Antibody variants against a Pseudomonas carrier domain

A methionine on one helix of a carrier domain-containing protein from Pseudomonas offers an antibody a long, flexible, oily side chain to close around. In the starting antibody Fv described here, the CDR-H3, CDR-L1 and CDR-L3 loops all met at this residue. The structures were computed, and every effect on binding below comes from a calculated assessment of the interface rather than from an experiment.

Target sequence: MKEQILGIIYNAIENENHSLAQPISLEKGENTALYGVGGVLDSMSLVSIVIDVEQMIEEQLGVKMTLVNDSAMSPKRSPFQSVNTFANYILELNAQVSHGR

Starting antibody: VH: QVQLVQSGAEVKKPGASVKVSCKGSGYTFTDQRIHWVRQAPGQRLEWIGEIFPKYAYPKYNQKFKGRVTLTVDISASTAYMELSSLRSEDTAVYYCARLLTGEHPGLDIWGQGTLVTVSS VL: DVVMTQSPLSLPVTPGEPASISCRSSQSLPRFLGGLFLNWYLQKPGQSPQLLIYGASNRASGVPDRFSGSGSGTDFTLKISRVEAEDVGVYYCMQFLRRPFTFGQGTKVEIK

Predicted structure:
Amino acid sequence: MKEQILGIIYNAIENENHSLAQPISLEKGENTALYGVGGVLDSMSLVSIVIDVEQMIEEQLGVKMTLVNDSAMSPKRSPFQSVNTFANYILELNAQVSHGR
Amino acid sequence: QVQLVQSGAEVKKPGASVKVSCKGSGYTFTDQRIHWVRQAPGQRLEWIGEIFPKYAYPKYNQKFKGRVTLTVDISASTAYMELSSLRSEDTAVYYCARLLTGEHPGLDIWGQGTLVTVSS
Amino acid sequence: DVVMTQSPLSLPVTPGEPASISCRSSQSLPRFLGGLFLNWYLQKPGQSPQLLIYGASNRASGVPDRFSGSGSGTDFTLKISRVEAEDVGVYYCMQFLRRPFTFGQGTKVEIK
């Protein structure tokens, strides 16, 4: 599950790199910084990536998730700081759907 | 002083193409996306697409896919919008606008507009 | 597509009086990363649109403080506390979240 989600996130980043003044290097893998401390994305570029990930998850995994929402900012830490935190957020939401029906 | 200056009004026949230019000055042209928006008479503003000049990478409103082409000439600090297979409903004022990105994006600088009239 | 609906479409005002313009989106525009992707533009007669409000509530540079924006979710409002003659024109809301980016129909503000 996590490996599929990481692949989806990497593909979305590679697509968005064509629209970034400072493209994101994926050499650090999961530790790649996205938004906030150490991250280079502005909110519009991050939104584009997150919306693409929503679509790819539905297409490839058959799960409908809404990642662009107010609850994404409710915890003390942003789920979009890095690829790893983003992937874990998706896994957490998927587990909630599985348990909460 | 930051500004976008567009090419002059054009009159075209149905089936022709038009190419509108948009020259940026007073800022680093490659740093900011250029958006294209049109306004037909009595109609709302309509987003056509955007281009990132550094990589010449366009994104289009699917309504115009296949008829619109966005390009740039970085050496001239100029963006272009070409619309082909013109119809009378393409009669509009065409604007270019600069995107200022950040926490809250906005189209902060607009060109003066280019009237394109399509008539037989 | 996200449909933006403005109300009213025509707004005659007396100078010095307040004005209020409503904008409603067909889909929620949630606050994301502290930002709202809702802008207001003013197109004065014979001019290009100009950015008035960004992030639903932030005034663009040079915009007088008589202009204020508010709202969340699907409902947004632009207020002019005291309309002046220079405020005439067409006001547009725009969502800048989901492509294609879309504008409202416009609200024509004029002096009566």

Residues are numbered sequentially along each chain, without an antibody numbering scheme. The methionine, target Met44, follows the polar Asp42 and Ser43. The light chain also covered a hydrophobic target patch that included Leu46, Val47, Val68 and Phe80, while CDR-H2 lay against the target stretch from Glu16 to Pro23. Each trial was compared with the parent, meaning the best design up to that point.

The first trial, light-chain P30R in CDR-L1, scored below the parent. The proline had rested against target Val68 and Asn69, but the variant could not be placed reliably, so the arginine's contacts are unknown. Replacing a compact, rigid ring with a long, charged side chain may have unsettled the loop.

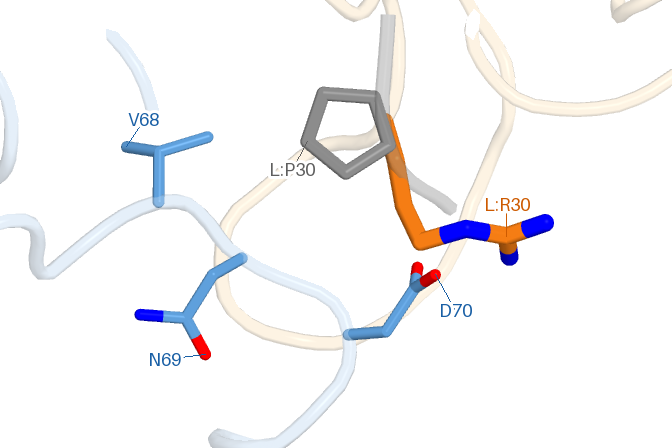
Light-chain P30R, overlaid on the parent's pose near target Val68, Asn69 and Asp70, with the old side chain gray, the new one orange and target residues blue. The close-ups each come from a single predicted structure, whose polar contacts are dashed; the description keeps to bonds found in a majority of the models.

Heavy-chain K54Y/Y55T, in CDR-H2, was predicted to be strongly advantageous and became the parent. Position 54 traded a hydrogen bond to the backbone of target Ala21 for packing against that residue. At position 55, threonine gave up target Pro23 but stayed against His18 and added a hydrogen bond to its backbone. A better fit here may have outweighed polar contacts lost elsewhere, including the salt bridge from heavy-chain Arg33 to target Glu16, though neither mutation can be credited alone.

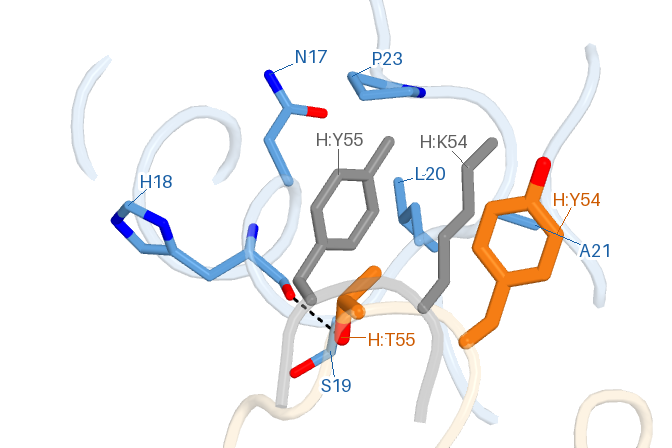
Heavy-chain K54Y/Y55T beside target His18, Ser19, Ala21 and Pro23.

With light-chain G35I, predicted affinity was higher, and the mutation was carried forward. The CDR-L1 glycine had made no consistent contact, and isoleucine only grazed target Ser43, which hardly explains the gain. Light-chain Pro30 now also reached target Asp70, so the branched residue may have helped shape the loop.

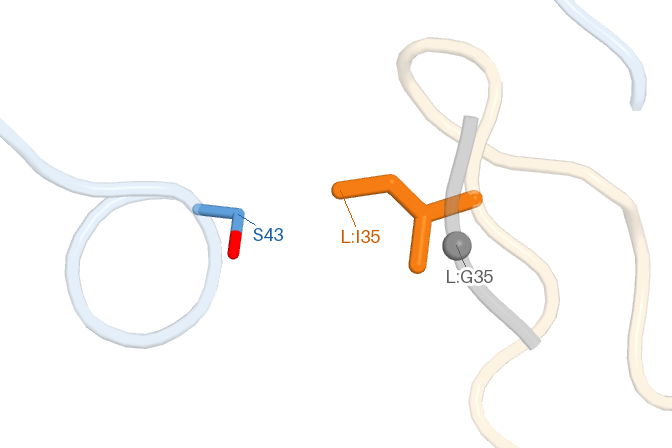
Light-chain G35I near target Ser43.

Pairing heavy-chain Y57K with light-chain R31F was computed to be highly unfavorable. Lysine lay against target His18 as tyrosine had, and light-chain position 31 kept the hydrogen bond from its backbone to target Asp70. These unchanged contacts leave the large drop unexplained.

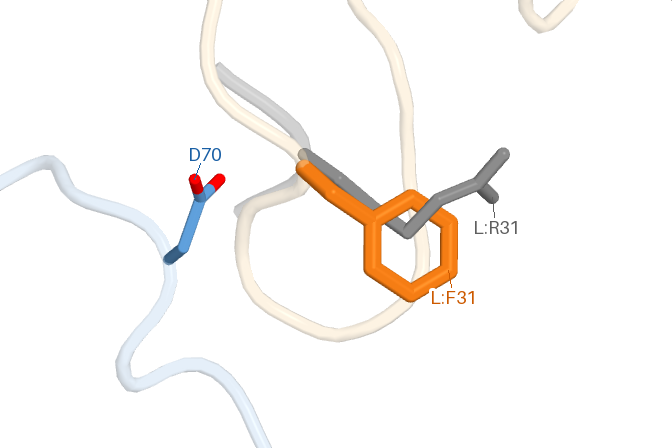
Light-chain R31F near target Asp70.

Heavy-chain F52N/L99I was expected to be a weaker binder than the parent. In CDR-H3, isoleucine preserved leucine's contact with target Met44. In CDR-H2, phenylalanine had spread across target Ser19, Leu20 and Ala21, whereas asparagine hydrogen-bonded to the Ser19 backbone. That bond may have been poor compensation for the ring's broad surface, although the two mutations were not separated.

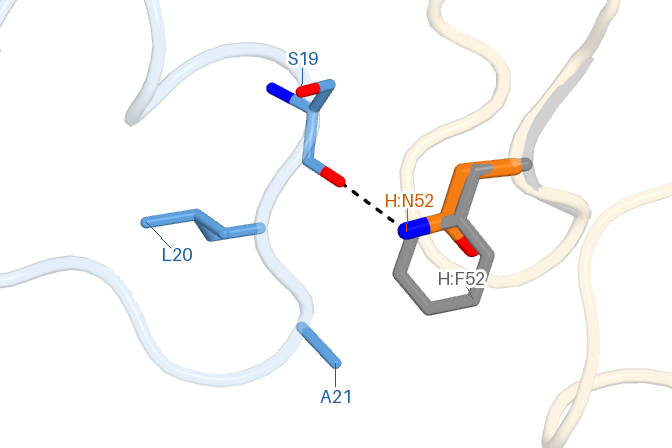
Heavy-chain F52N alongside target Ser19, Leu20 and Ala21.

The next trial combined heavy-chain T55M with light-chain L33I, and predicted affinity was lower. Methionine touched target His18 and Leu20 but lacked the hydroxyl that had bonded to the His18 backbone. Isoleucine met the same target residues as leucine: Tyr35, Ser43, Leu46 and Phe80. The missing hydrogen bond is a plausible cost, as is the altered branching within the hydrophobic patch.

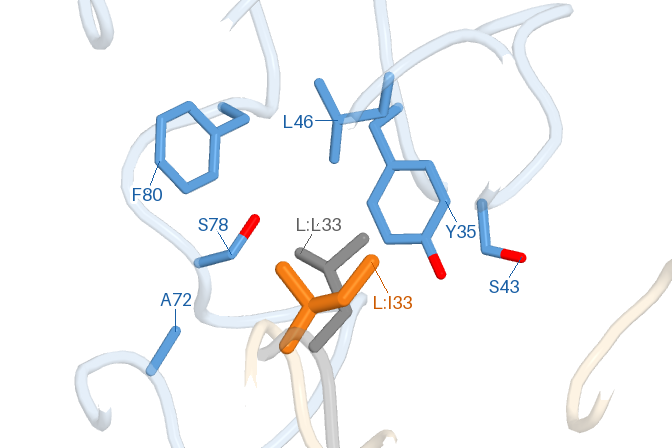
Light-chain L33I among target Tyr35, Ser43, Leu46 and Phe80.

Heavy-chain Y54I/T55Q scored below the parent. Isoleucine scarcely reached target Ala21, where the tyrosine had packed. Glutamine stayed against target His18, but its hydrogen bond went to the backbone of Leu20 instead. An aromatic ring followed by a short polar residue seemed to fit this stretch more closely.

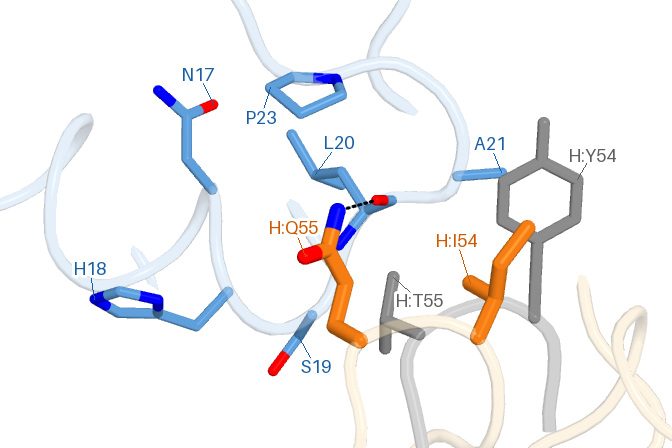
Heavy-chain Y54I/T55Q with target His18, Leu20, Ala21 and their neighbors.

Heavy-chain T55D with light-chain F32I was predicted to be severely damaging. Aspartate still touched and hydrogen-bonded to target His18. Isoleucine kept target Val47 and Val68 and picked up Met73, but lost Val50 and Phe80. The antibody also shifted on the target, regaining the salt bridge to Glu16 while shedding packing in CDR-H2 and CDR-L1. The smaller side chain may have been unable to span the hydrophobic patch, though the new charge could also have contributed.

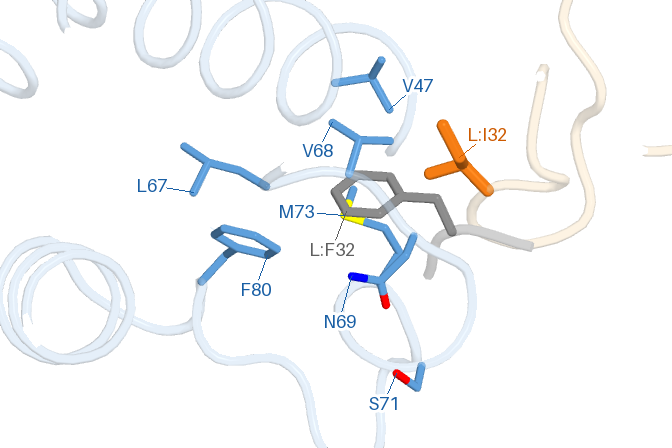
Light-chain F32I amid target Val47, Val68, Met73 and Phe80.

On its own, light-chain L97V in CDR-L3 was computed to be unfavorable. Leucine had sat against target Val47 and Val68, while valine made only glancing contact with these residues and Ile51. Both side chains are hydrophobic, but valine is a carbon shorter, which suggests that reach mattered here.

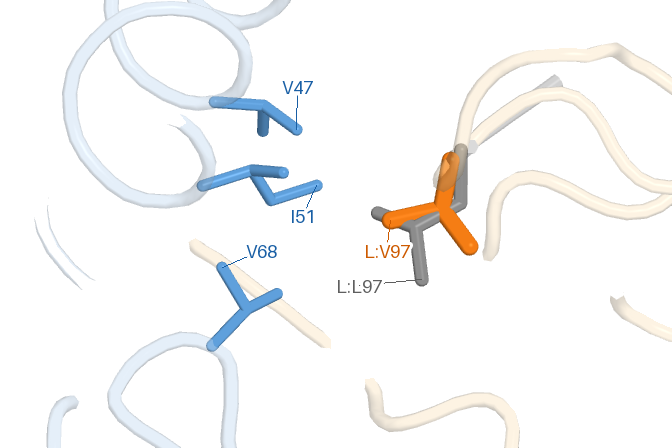
Light-chain L97V facing target Val47, Ile51 and Val68.

Heavy-chain E103D in CDR-H3 scored about level with the parent, which stayed in place. Glutamate and aspartate each only brushed target Ser43. With the charge preserved and so little contact at stake, shortening the side chain apparently made little difference.

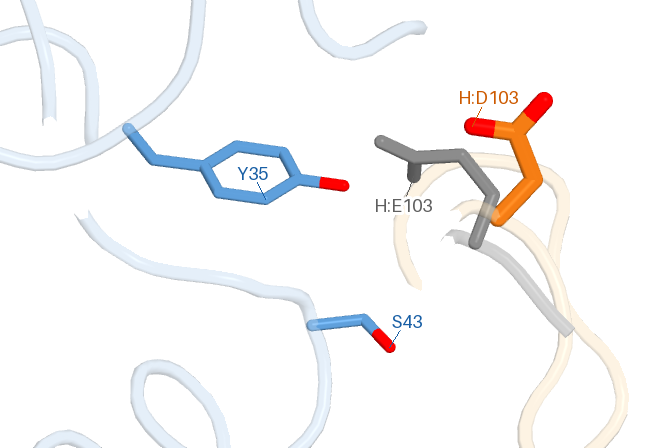
Heavy-chain E103D near target Tyr35 and Ser43.

For heavy-chain Y57K together with light-chain F101Y, predicted affinity was lower. Lysine again kept contact with target His18. The new CDR-L3 tyrosine hardly met target Met44, against which phenylalanine had packed, and light-chain Arg98 came away from target Ile51. Looser packing may account for the drop. Both variants carrying heavy-chain Y57K fell behind, which casts suspicion on that mutation without isolating it.

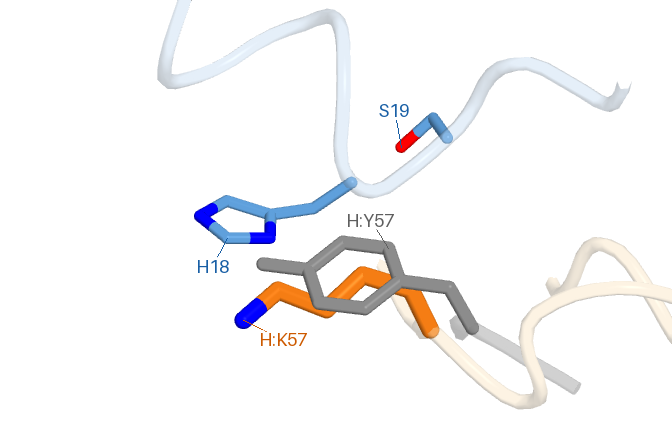
Heavy-chain Y57K beside target His18 and Ser19.

Heavy-chain G102N with light-chain F96I was expected to be a stronger binder and became the parent. The CDR-H3 glycine had only skimmed target Asp42 and Ser43. Asparagine hydrogen-bonded to Asp42, packed against it and Met44, and formed a backbone-to-backbone hydrogen bond with Met44. Next door, heavy-chain Glu103 gained hydrogen bonds to target Ser43. Meanwhile, light-chain position 96 largely withdrew from target Met44, and light-chain Arg31 lost its bond to target Asp70. The new polar network plausibly outweighed these losses, though the smaller isoleucine may have helped make room for it.

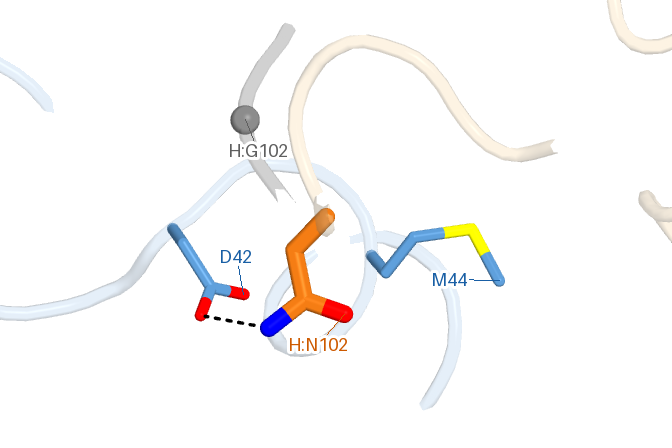
Heavy-chain G102N at target Asp42 and Met44, with the earlier antibody overlaid on the variant's pose.

Heavy-chain T55I plus light-chain F37V scored far below this parent. Threonine had bonded to the backbone of target His18, and the CDR-L1 phenylalanine had covered target Met44 and Val47. The variant's placement was too uncertain to reveal new contacts. On chemical grounds, isoleucine cannot supply the hydroxyl and valine offers much less surface than a ring, so either change could have hurt.

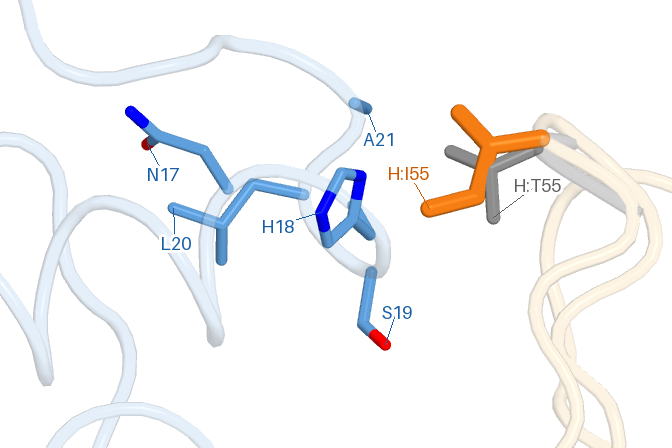
Heavy-chain T55I, overlaid on the parent's pose along target Asn17 to Ala21.

The combination of heavy-chain P105M and light-chain P30Y was computed to be very unfavorable. Methionine maintained the contact with target Met44, while tyrosine kept target Val68 and Asn69 and exchanged Asp70 for Thr66. In CDR-H3, however, Asn102 and Glu103 lost their hydrogen bonds to the target backbone. Proline restricts a loop's shape, so removing these prolines may have displaced neighboring residues even where local packing survived.

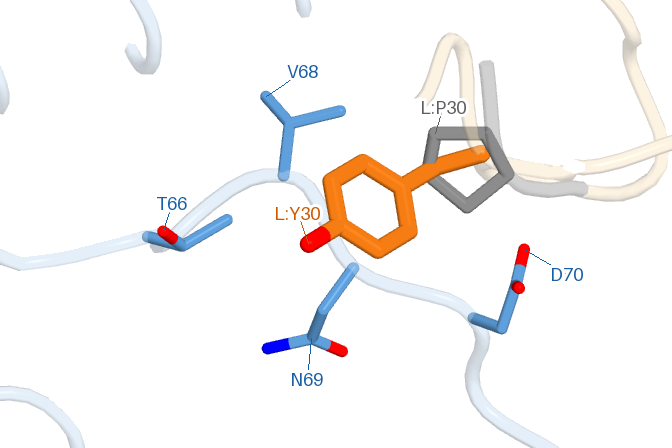
Light-chain P30Y near target Thr66, Val68, Asn69 and Asp70.

Light-chain R99S in CDR-L3 was predicted to be tolerated, scoring about the same as the parent, and was not carried forward. Arginine had hydrogen-bonded to target Ser48, whereas serine found no lasting partner. That bond may have been worth little, as often happens when water can satisfy the same groups.

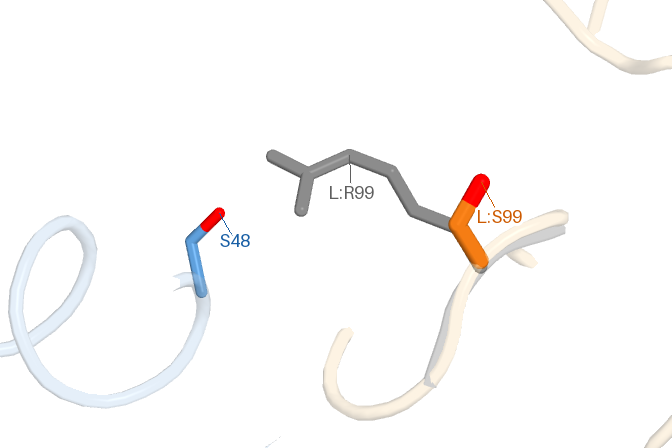
Light-chain R99S near target Ser48.

The best design overall carried heavy-chain K54Y/Y55T/G102N and light-chain G35I/F96I. Its predicted affinity was far higher than that of the starting antibody, and its interface was modelled with confidence.

Final antibody: VH: QVQLVQSGAEVKKPGASVKVSCKGSGYTFTDQRIHWVRQAPGQRLEWIGEIFPYTAYPKYNQKFKGRVTLTVDISASTAYMELSSLRSEDTAVYYCARLLTNEHPGLDIWGQGTLVTVSS VL: DVVMTQSPLSLPVTPGEPASISCRSSQSLPRFLGILFLNWYLQKPGQSPQLLIYGASNRASGVPDRFSGSGSGTDFTLKISRVEAEDVGVYYCMQILRRPFTFGQGTKVEIK

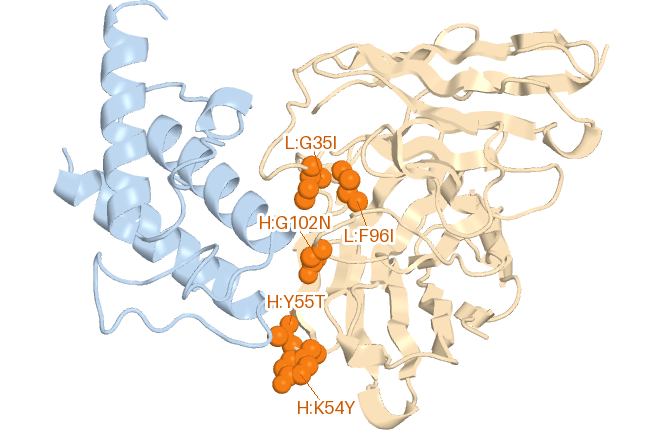
The final complex, with the target pale blue, the antibody pale orange and side chains that differ from the start shown as orange spheres.

For this target, the predictions favor short polar side chains where its backbone and polar groups are within reach. Heavy-chain Thr55 served at target His18, flanked by aromatic residues at heavy-chain positions 52, 54 and 57. Heavy-chain Asn102 served at target Asp42 and Met44, with heavy-chain Glu103 bonding to Ser43 despite sitting near the like-charged Asp42. Both the threonine and the asparagine arrived in paired mutations, so the evidence supports those combinations.

Across the hydrophobic face, the predictions favor nonpolar side chains with enough reach: light-chain Phe32 and Leu33 around target Phe80, light-chain Phe37 over target Met44 and Val47, and light-chain Leu97 against target Val68. They also prefer isoleucine to glycine at light-chain position 35, while light-chain position 99 appears more forgiving. The changes to avoid, judging mostly from paired mutations, are shrinking the hydrophobic contacts, removing the CDR-H2 rings or the Thr55 hydroxyl, and replacing light-chain Pro30 or heavy-chain Pro105.